The target, a DUF4430 domain-containing protein from Methanothrix: MIFNRKSKDGRVKAEVYINYGDENESVNGQKRIKKAEVLINPGMSVLEILKMVSNIEYTPDESATGHMGSMITAIDGFKNDLTHFWLYYLREEDDGGWRLPMETPDSVLIKKNIMIAWRYHDLQEKGPGAAGNQVFGPFYSKECIARVKRCNRQF

The starting minibinder, 65 residues long: NEKLEEIIEALENASEYLEDEYDFFKEYVEDDDDDDDDDEEEFKKFLRALAFQLLRPVYWLIKQL

Structure prediction before any mutation:
């Protein structure tokens, strides 16, 4: 900031959503989805942005080539295990929808205004999880999926 | 031995999840009619990304051997 004086117009807005999953609704009276907005300097990674708005655990990239990247292992106490994991999705302001990146969060650098959605997934739960978040966005629920299937059968 | 069993279970879970996601998207797209090649290419990008993300936890388990 002090060394790069592009003013307010040089900063980037990141809207971050953290969805703790359908089964974690009302845990400790907290909402299932947390929203935060931050202003950042261009070039900050998705991982660094997540650190600003939540309590995370992650495995750092230990390779000299950076080939494997970092992996999130917990957000706000919700940990990965054999059946649970975190994914993130991106949407730029003029995009028509969300996308699941191939890259790790430490290798994605944010240079424009963006929305970032993290979702806790259950591998054993039947029905769309990641596809639902890409198609319907970060607030997708299983009820929404059932409704879509019924409508599609009519047409 | 137990670590190997854990890795195998993680691979099985990831494979089943990926298959379920593929089946959902196929039903969703096919019911939406019209031959839109852009939808198929977007689906391939999604599956590739999902597979990479699902394999990362497995890779970290393997590294702990």
């Amino acid at each position: 900031m002090i060394f790069n004086r592009k003013s307010k117009d040089g900063r980037v807005k990141a809207e971050v959503y953290i969805n703790y999953g359908d089964e974690n609704e009302s845990v400790n009276g907290q909402k299932r989805i947390k929203k935060a907005e931050v202003l950042i300097n261009p070039g900050m990674s998705v991982l660094e942005i997540l650190k600003m708005v939540s309590n995370i655990e992650y495995t750092p990239d230990e390779s000299a080539t950076g080939h494997m990247g970092s992996m999130i292992t917990a957000i706000d106490g919700f940990k990965n295990d054999l059946t649970h994991f975190w994914l993130y999705y991106l949407r730029e302001e003029d995009d028509g929808g969300w996308r699941l990146p191939m890259e790790t969060p430490d290798s994605v650098l944010i240079k424009k205004n963006i929305m970032i959605a993290w979702r806790y997934h259950d591998l054993q739960e039947k029905g769309p999880g990641a596809a639902g978040n890409q198609v319907f966005g970060p607030f997708y629920s299983k009820e929404c999926i059932a409704r879509v299937k019924r409508c599609n059968r009519q047409f | 031995n137990e670590k190997l069993e854990e890795i195998i279970e993680a691979l099985e879970n990831a494979s089943e999840y990926l298959e379920d996601e593929y089946d959902f998207f196929k039903e969703y797209v096919e019911d939406d009619d019209d031959d839109d090649d852009d939808d198929e290419e977007e689906f391939k990008k999604f599956l590739r990304a999902l597979a990479f993300q699902l394999l990362r936890p497995v890779y970290w388990l393997i590294k702990q051997l």

The site combines the target's strand residues F85, L87 and H121 with loops bearing M68, M71, L82 and L100–T104, and a stretch from L123 to Q134 that runs into a helix. The binder's first helix lies along target L82, L123 and P128–A131, while its second crosses target L100, M102, F85 and M71. All structures here are models, and every change in binding comes from calculation, not experiment. Each candidate is compared with the template, the best design so far, and mutations always refer to the binder.

The first candidate is L54I/R56V, in the second helix. L54 rests on target F85, and R56 hydrogen-bonds to the backbone of target M68 and M102 and touches T104. Predicted binding is essentially unchanged, so the template stays. I54 still meets F85, while V56 trades the hydrogen bonds for contact with target M71. Nonpolar packing may make up for the lost polar contacts.

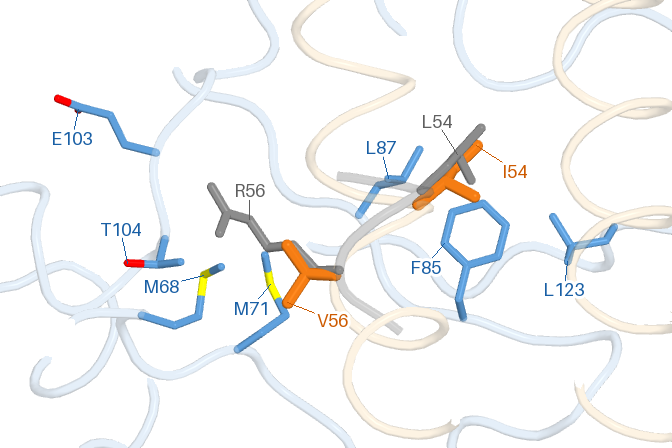
R56V and L54I near target M68, M71 and F85, with old side chains in gray, new ones in orange and target residues in blue. The close-ups each come from a single predicted structure, whose polar contacts are dashed; the description keeps to bonds found in a majority of the models.

Y28N/E42D/L50F/L54H touches both helices. Y28 lies against target V135 and F136, E42 grazes target Q134, L50 sits on target L100 and A130, and L54 on target F85. The candidate is far less likely to bind, by the model, and is dropped. It cannot be placed reliably, so its contacts are unknown. Rings replacing the two leucines might crowd the interface, but no mutation can be singled out.

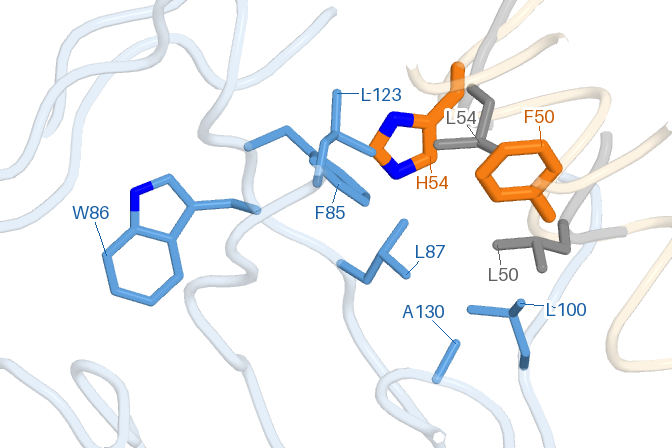
L54H and L50F, overlaid on the template's pose, near target F85, L100 and A130.

Q53H changes a second-helix glutamine that touches target L87 and hydrogen-bonds to the backbone of target P101, M102 and E103. The modelled interaction gets stronger, and this becomes the template. H53 keeps the L87 contact and the bond to P101, gives up the other bonds, and adds packing on target L100. A flat ring probably suits these leucines better than a flexible amide does.

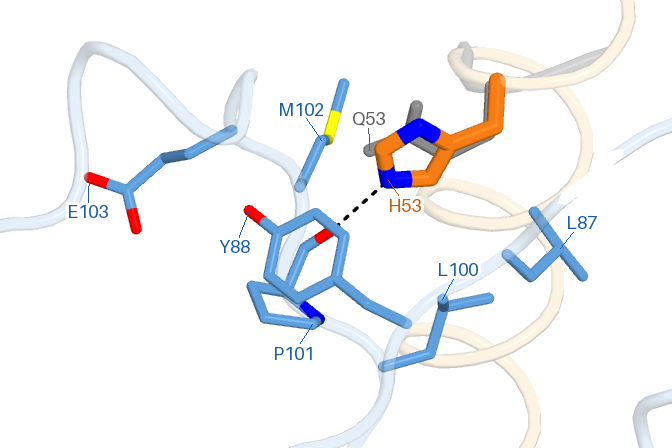
Q53H among target L87, L100, P101 and M102.

In N13G/F24A/E27L/D31S, the outgoing N13 bonds to the backbone of target L82, and F24 covers target P128 and A131. D31 forms a salt bridge with target K149, which E27 only brushes. The set is expected to hurt badly and is discarded. No dependable bound arrangement emerges. Losing a hydrogen bond, an aromatic ring and acidic side chains together could explain this, as could glycine loosening the helix.

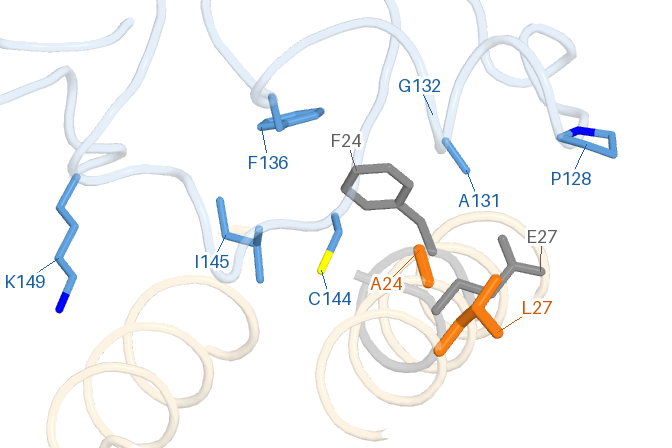
F24A and E27L near target P128, A131 and K149.

A10R/D20E/E21D/F24L stays within the first helix. A10 is just in reach of target L82, D20 pairs with target K126, E21 hydrogen-bonds to the backbone of target G129–A131, and F24 lies on target P128 and A131. The candidate is predicted to bind much more weakly and is set aside. Its position on the target is uncertain. Aspartate may be too short to reach the backbone NH groups at the start of that target helix, though the other mutations could also contribute.

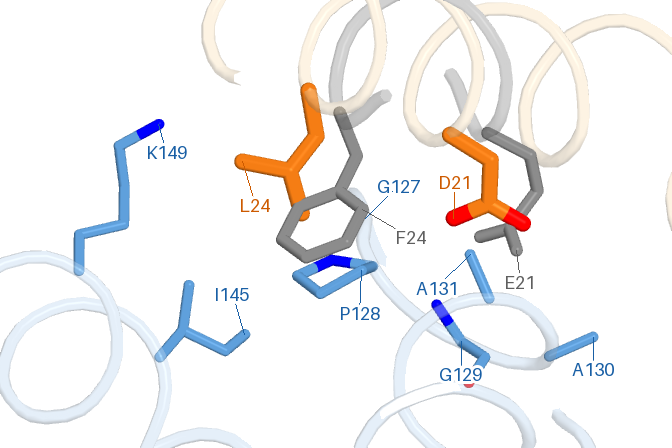
E21D and F24L, superimposed on the template's pose, beside target P128–A131.

E9K/F46S replaces E9, which leans on target L82, and F46, which spans target L100, A130, A131 and Q134. The modelled interface deteriorates, and the template is kept. K9 hardly reaches L82, S46 offers only a hydrogen bond to Q134, and binder H53 loses target L100. Uncovering this largely nonpolar patch is the likelier cost, although the charge reversal is not tested separately.

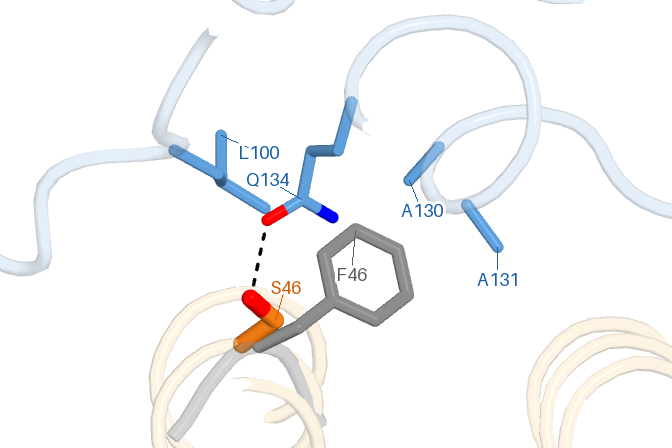
F46S facing target L100, A130, A131 and Q134.

Next is Y17F/P57L. Y17 touches target F85 and L123 and hydrogen-bonds to target H121 and the A130 backbone, while P57 contacts target M71. The pair is predicted to bind much more tightly and becomes the template, which still carries H53. F17 packs against F85, H121, L123 and A130 without the hydrogen bonds. L57 reaches target N80 and F85, and binder W60 gains target T73. Leucine plausibly fills more space and lets the second helix run more regularly than proline does, but this candidate alone cannot divide the credit.

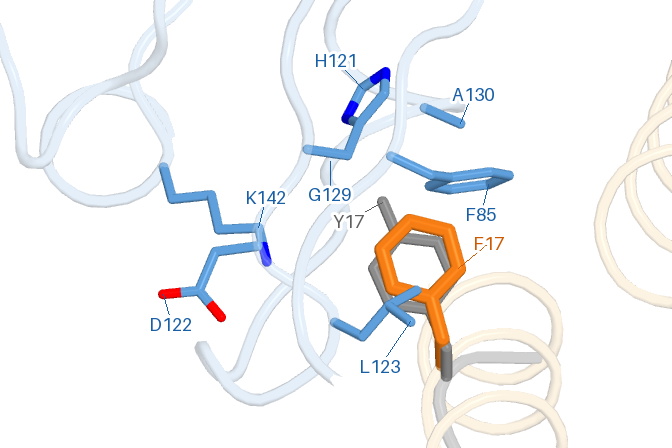
Y17F beside target F85, H121, L123 and A130.

E9G/A10K/F52V/L54M alters two residues at the fringe of target L82, along with F52 on target M102 and L54 on target F85. The modelled interaction gets much weaker, and none is kept. K10 bonds to the backbone of target D81 and L82, V52 retains M102, and M54 meets F85 and target L123. Meanwhile binder W60 loses target N80, and binder L61 loses D81 and L82. The lysine may be displacing the end of the second helix, or glycine may destabilize the first.

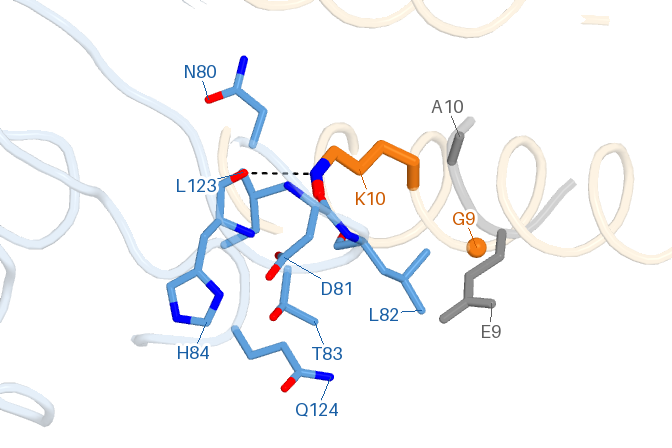
A10K and E9G near target D81 and L82.

In D20Y/E21Q, the original D20 now only skims target E125–G127, while E21 lies along target P128–A130 and bonds to the G129–A131 backbone. Predicted binding holds about level, and the template stands. Y20 rests on target K126 and bonds to the G127 backbone, whereas Q21 keeps only the bond to A130. A gain at one position may offset a loss at the other. Either way, a charge at 21 is not indispensable in this pairing.

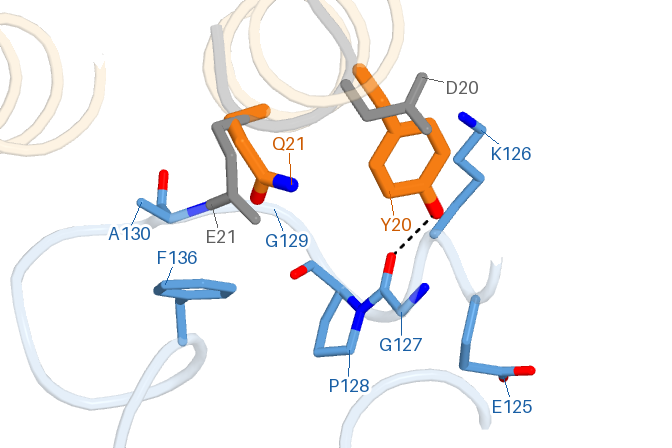
E21Q and D20Y along target K126–A130.

N13M/R56I replaces two hydrogen-bonding residues. N13 engages the backbone of target L82 and touches L123, and R56 engages the backbone of target M68 and touches T104. This is expected to hurt considerably, so it is not adopted. M13 contacts target L123 and Q124, I56 contacts target M68 and M71, and both backbone bonds disappear. Since the similarly branched valine was tolerated at 56, suspicion leans toward N13M, though that was a different template.

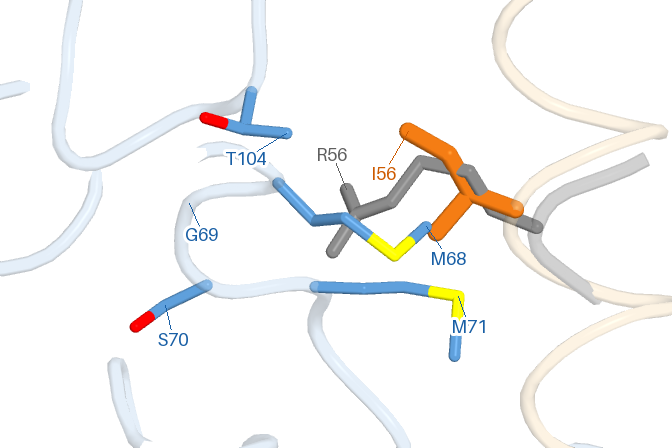
R56I near target M68, M71 and T104.

D31E lengthens an acidic residue that has no lasting contact with the target in this template. The modelled interface is much the same, and D31 stays. E31 finds no stable partner either, as might be expected of a side chain left mostly in solvent.

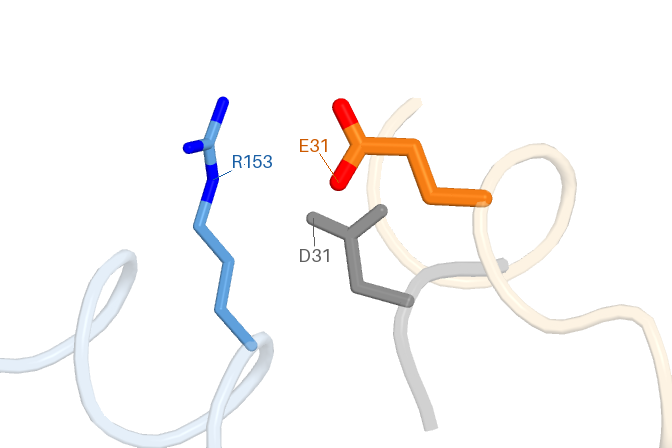
D31E with target R153.

L54K mutates only the leucine resting on target F85. By the model, the candidate is much less likely to bind, and leucine stays. K54 makes no steady contact and the binder shifts: F17 loses target A130, and E21 loses target P128 and its bond to G129. A charged side chain probably cannot settle against the phenyl ring, and the disturbance spreads to the first helix.

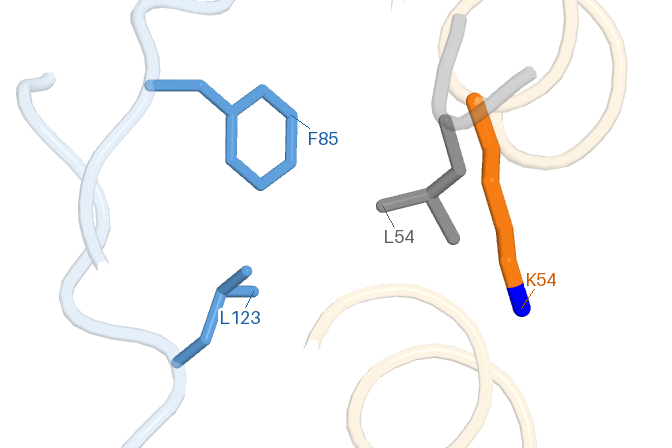
L54K beside target F85 and L123.

A10I enlarges the alanine at the margin of target L82. It is expected neither to help nor to hurt appreciably, and is not carried forward. I10 does pack on L82, but a contact at the exposed rim is apparently worth little.

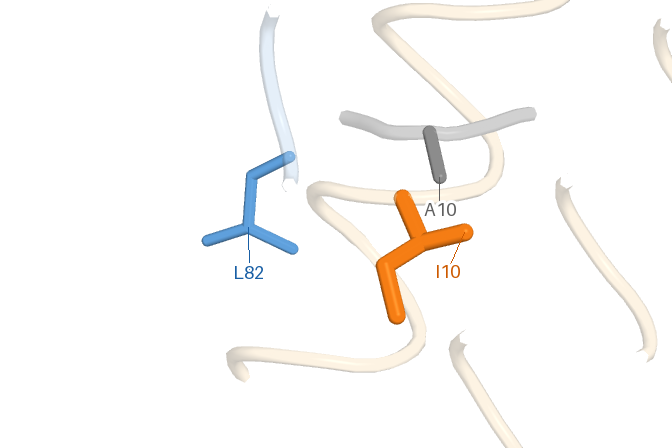
A10I next to target L82.

F17Y restores the hydroxyl to the ring that sits among target F85, H121, L123 and A130. The modelled interaction hardly changes, and F17 remains. Y17 hydrogen-bonds to H121 and packs on L123, so either aromatic residue seems to serve. Because this candidate retains L57, it points to P57L as the main source of the earlier large gain.

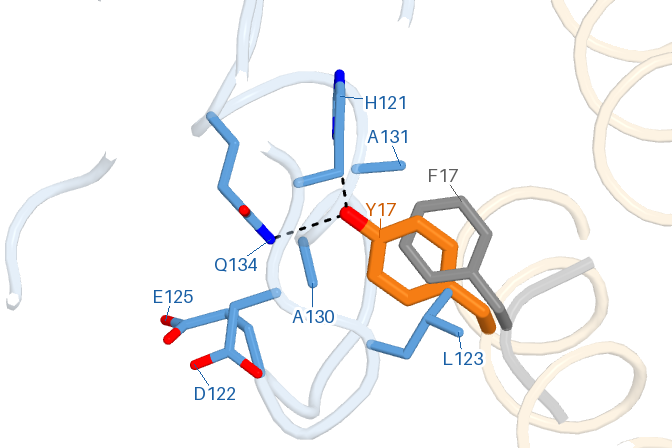
F17Y near target H121, L123 and A130.

F24K/L50N removes F24 from target P128 and A131, and L50 from target L100 and A130. The modelled interface deteriorates sharply, leaving the template in place. K24 bonds to the backbone of target G127, and N50 retains only L100. Binder F17 and E21 also lose contacts along target P128–A130. Polar side chains seem poor cover for this nonpolar surface, though the two mutations' shares are unknown.

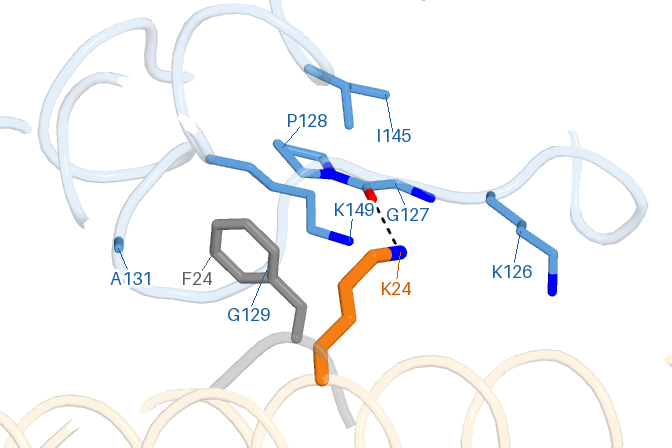
F24K beside target G127, P128 and A131.

F24W/R56L again changes the ring on target P128 and A131, together with the arginine bonded to the target M68 backbone. The candidate is predicted to bind about as tightly as the template, which is retained. W24 keeps its predecessor's partners and adds target G127 and F136, while L56 simply packs on M68. There appears to be room for a larger ring, and the arginine's hydrogen bond again looks replaceable.

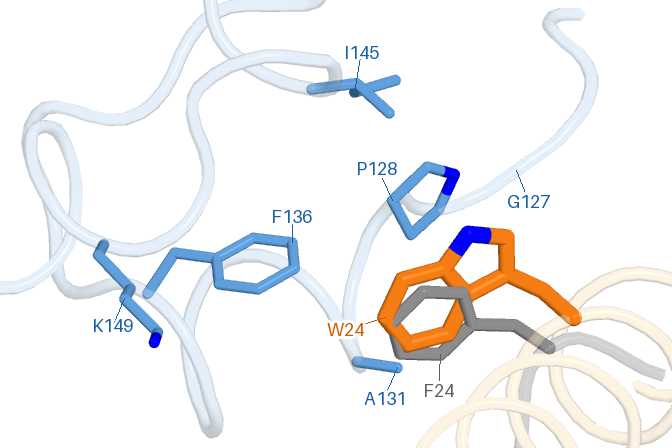
F24W among target G127, P128, A131 and F136.

F24Y adds just a hydroxyl to the same ring over target P128 and A131. The model finds it about equally likely to bind, so F24 stays. Y24 keeps the same partners, suggesting that the aromatic face does the work, as is common against proline.

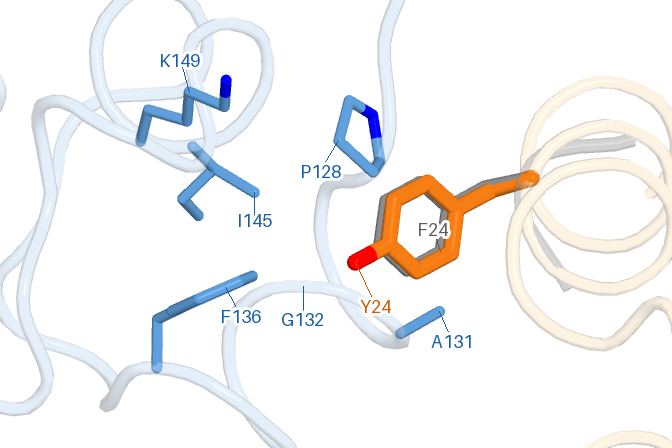
F24Y over target P128 and A131.

In Y28R/E42A/F52L/L61I, the outgoing Y28 touches target V135, E42 has no regular partner, F52 lies on target M102, and L61 meets target D81 and L82. The set is expected to help, and it becomes the template. Neither R28 nor A42 holds a steady target contact, L52 keeps M102, and I61 keeps only L82. These contacts do not explain the gain, and it cannot be assigned to any one mutation.

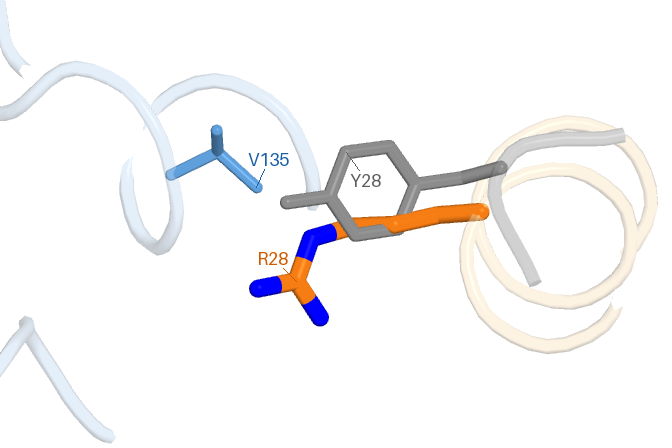
Y28R near target V135.

The best design overall carries Y17F/Y28R/E42A/F52L/Q53H/P57L/L61I. It has a confidently modelled interface and is predicted to bind far more tightly than the starting design.

Its sequence: NEKLEEIIEALENASEFLEDEYDFFKERVEDDDDDDDDDEEAFKKFLRALALHLLRLVYWIIKQL

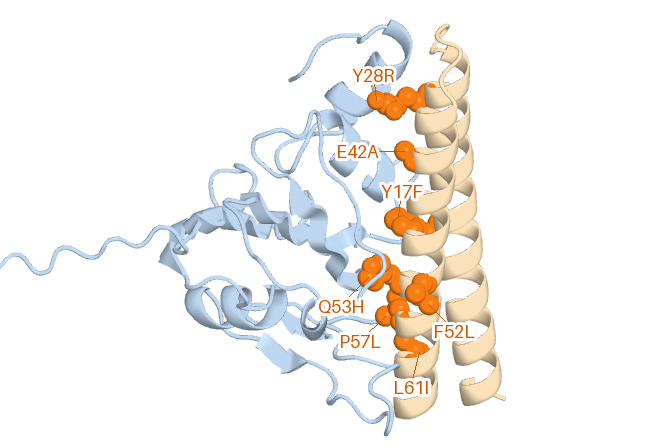
The final complex, with the target in pale blue, the binder in pale orange and the side chains that differ from the start as orange spheres.

For this target, the predictions favor a nonpolar face on the binder's second helix. The clearest evidence supports leucine over proline at 57, against target N80 and F85, histidine at 53, against target L87 and L100, and an aliphatic residue at 54, against target F85. F46 and L50 on target L100 and A130 look worth keeping, though they were only changed alongside other residues. Binder W60 covers target M71 and T73 but was never varied.

On the first helix, the predictions favor phenylalanine or tyrosine at 17, by target H121 and L123, and an aromatic ring at 24, over target P128. The best design also keeps backbone hydrogen bonds from N13 to target L82 and from E21 to target G129–A131. Positions 10, 31 and 56 tolerate some substitutions without predicted gain. The models argue most directly against lysine at 54 and, less directly, against small or polar replacements at 24, 46 and 50 or giving up the hydrogen bond at 13.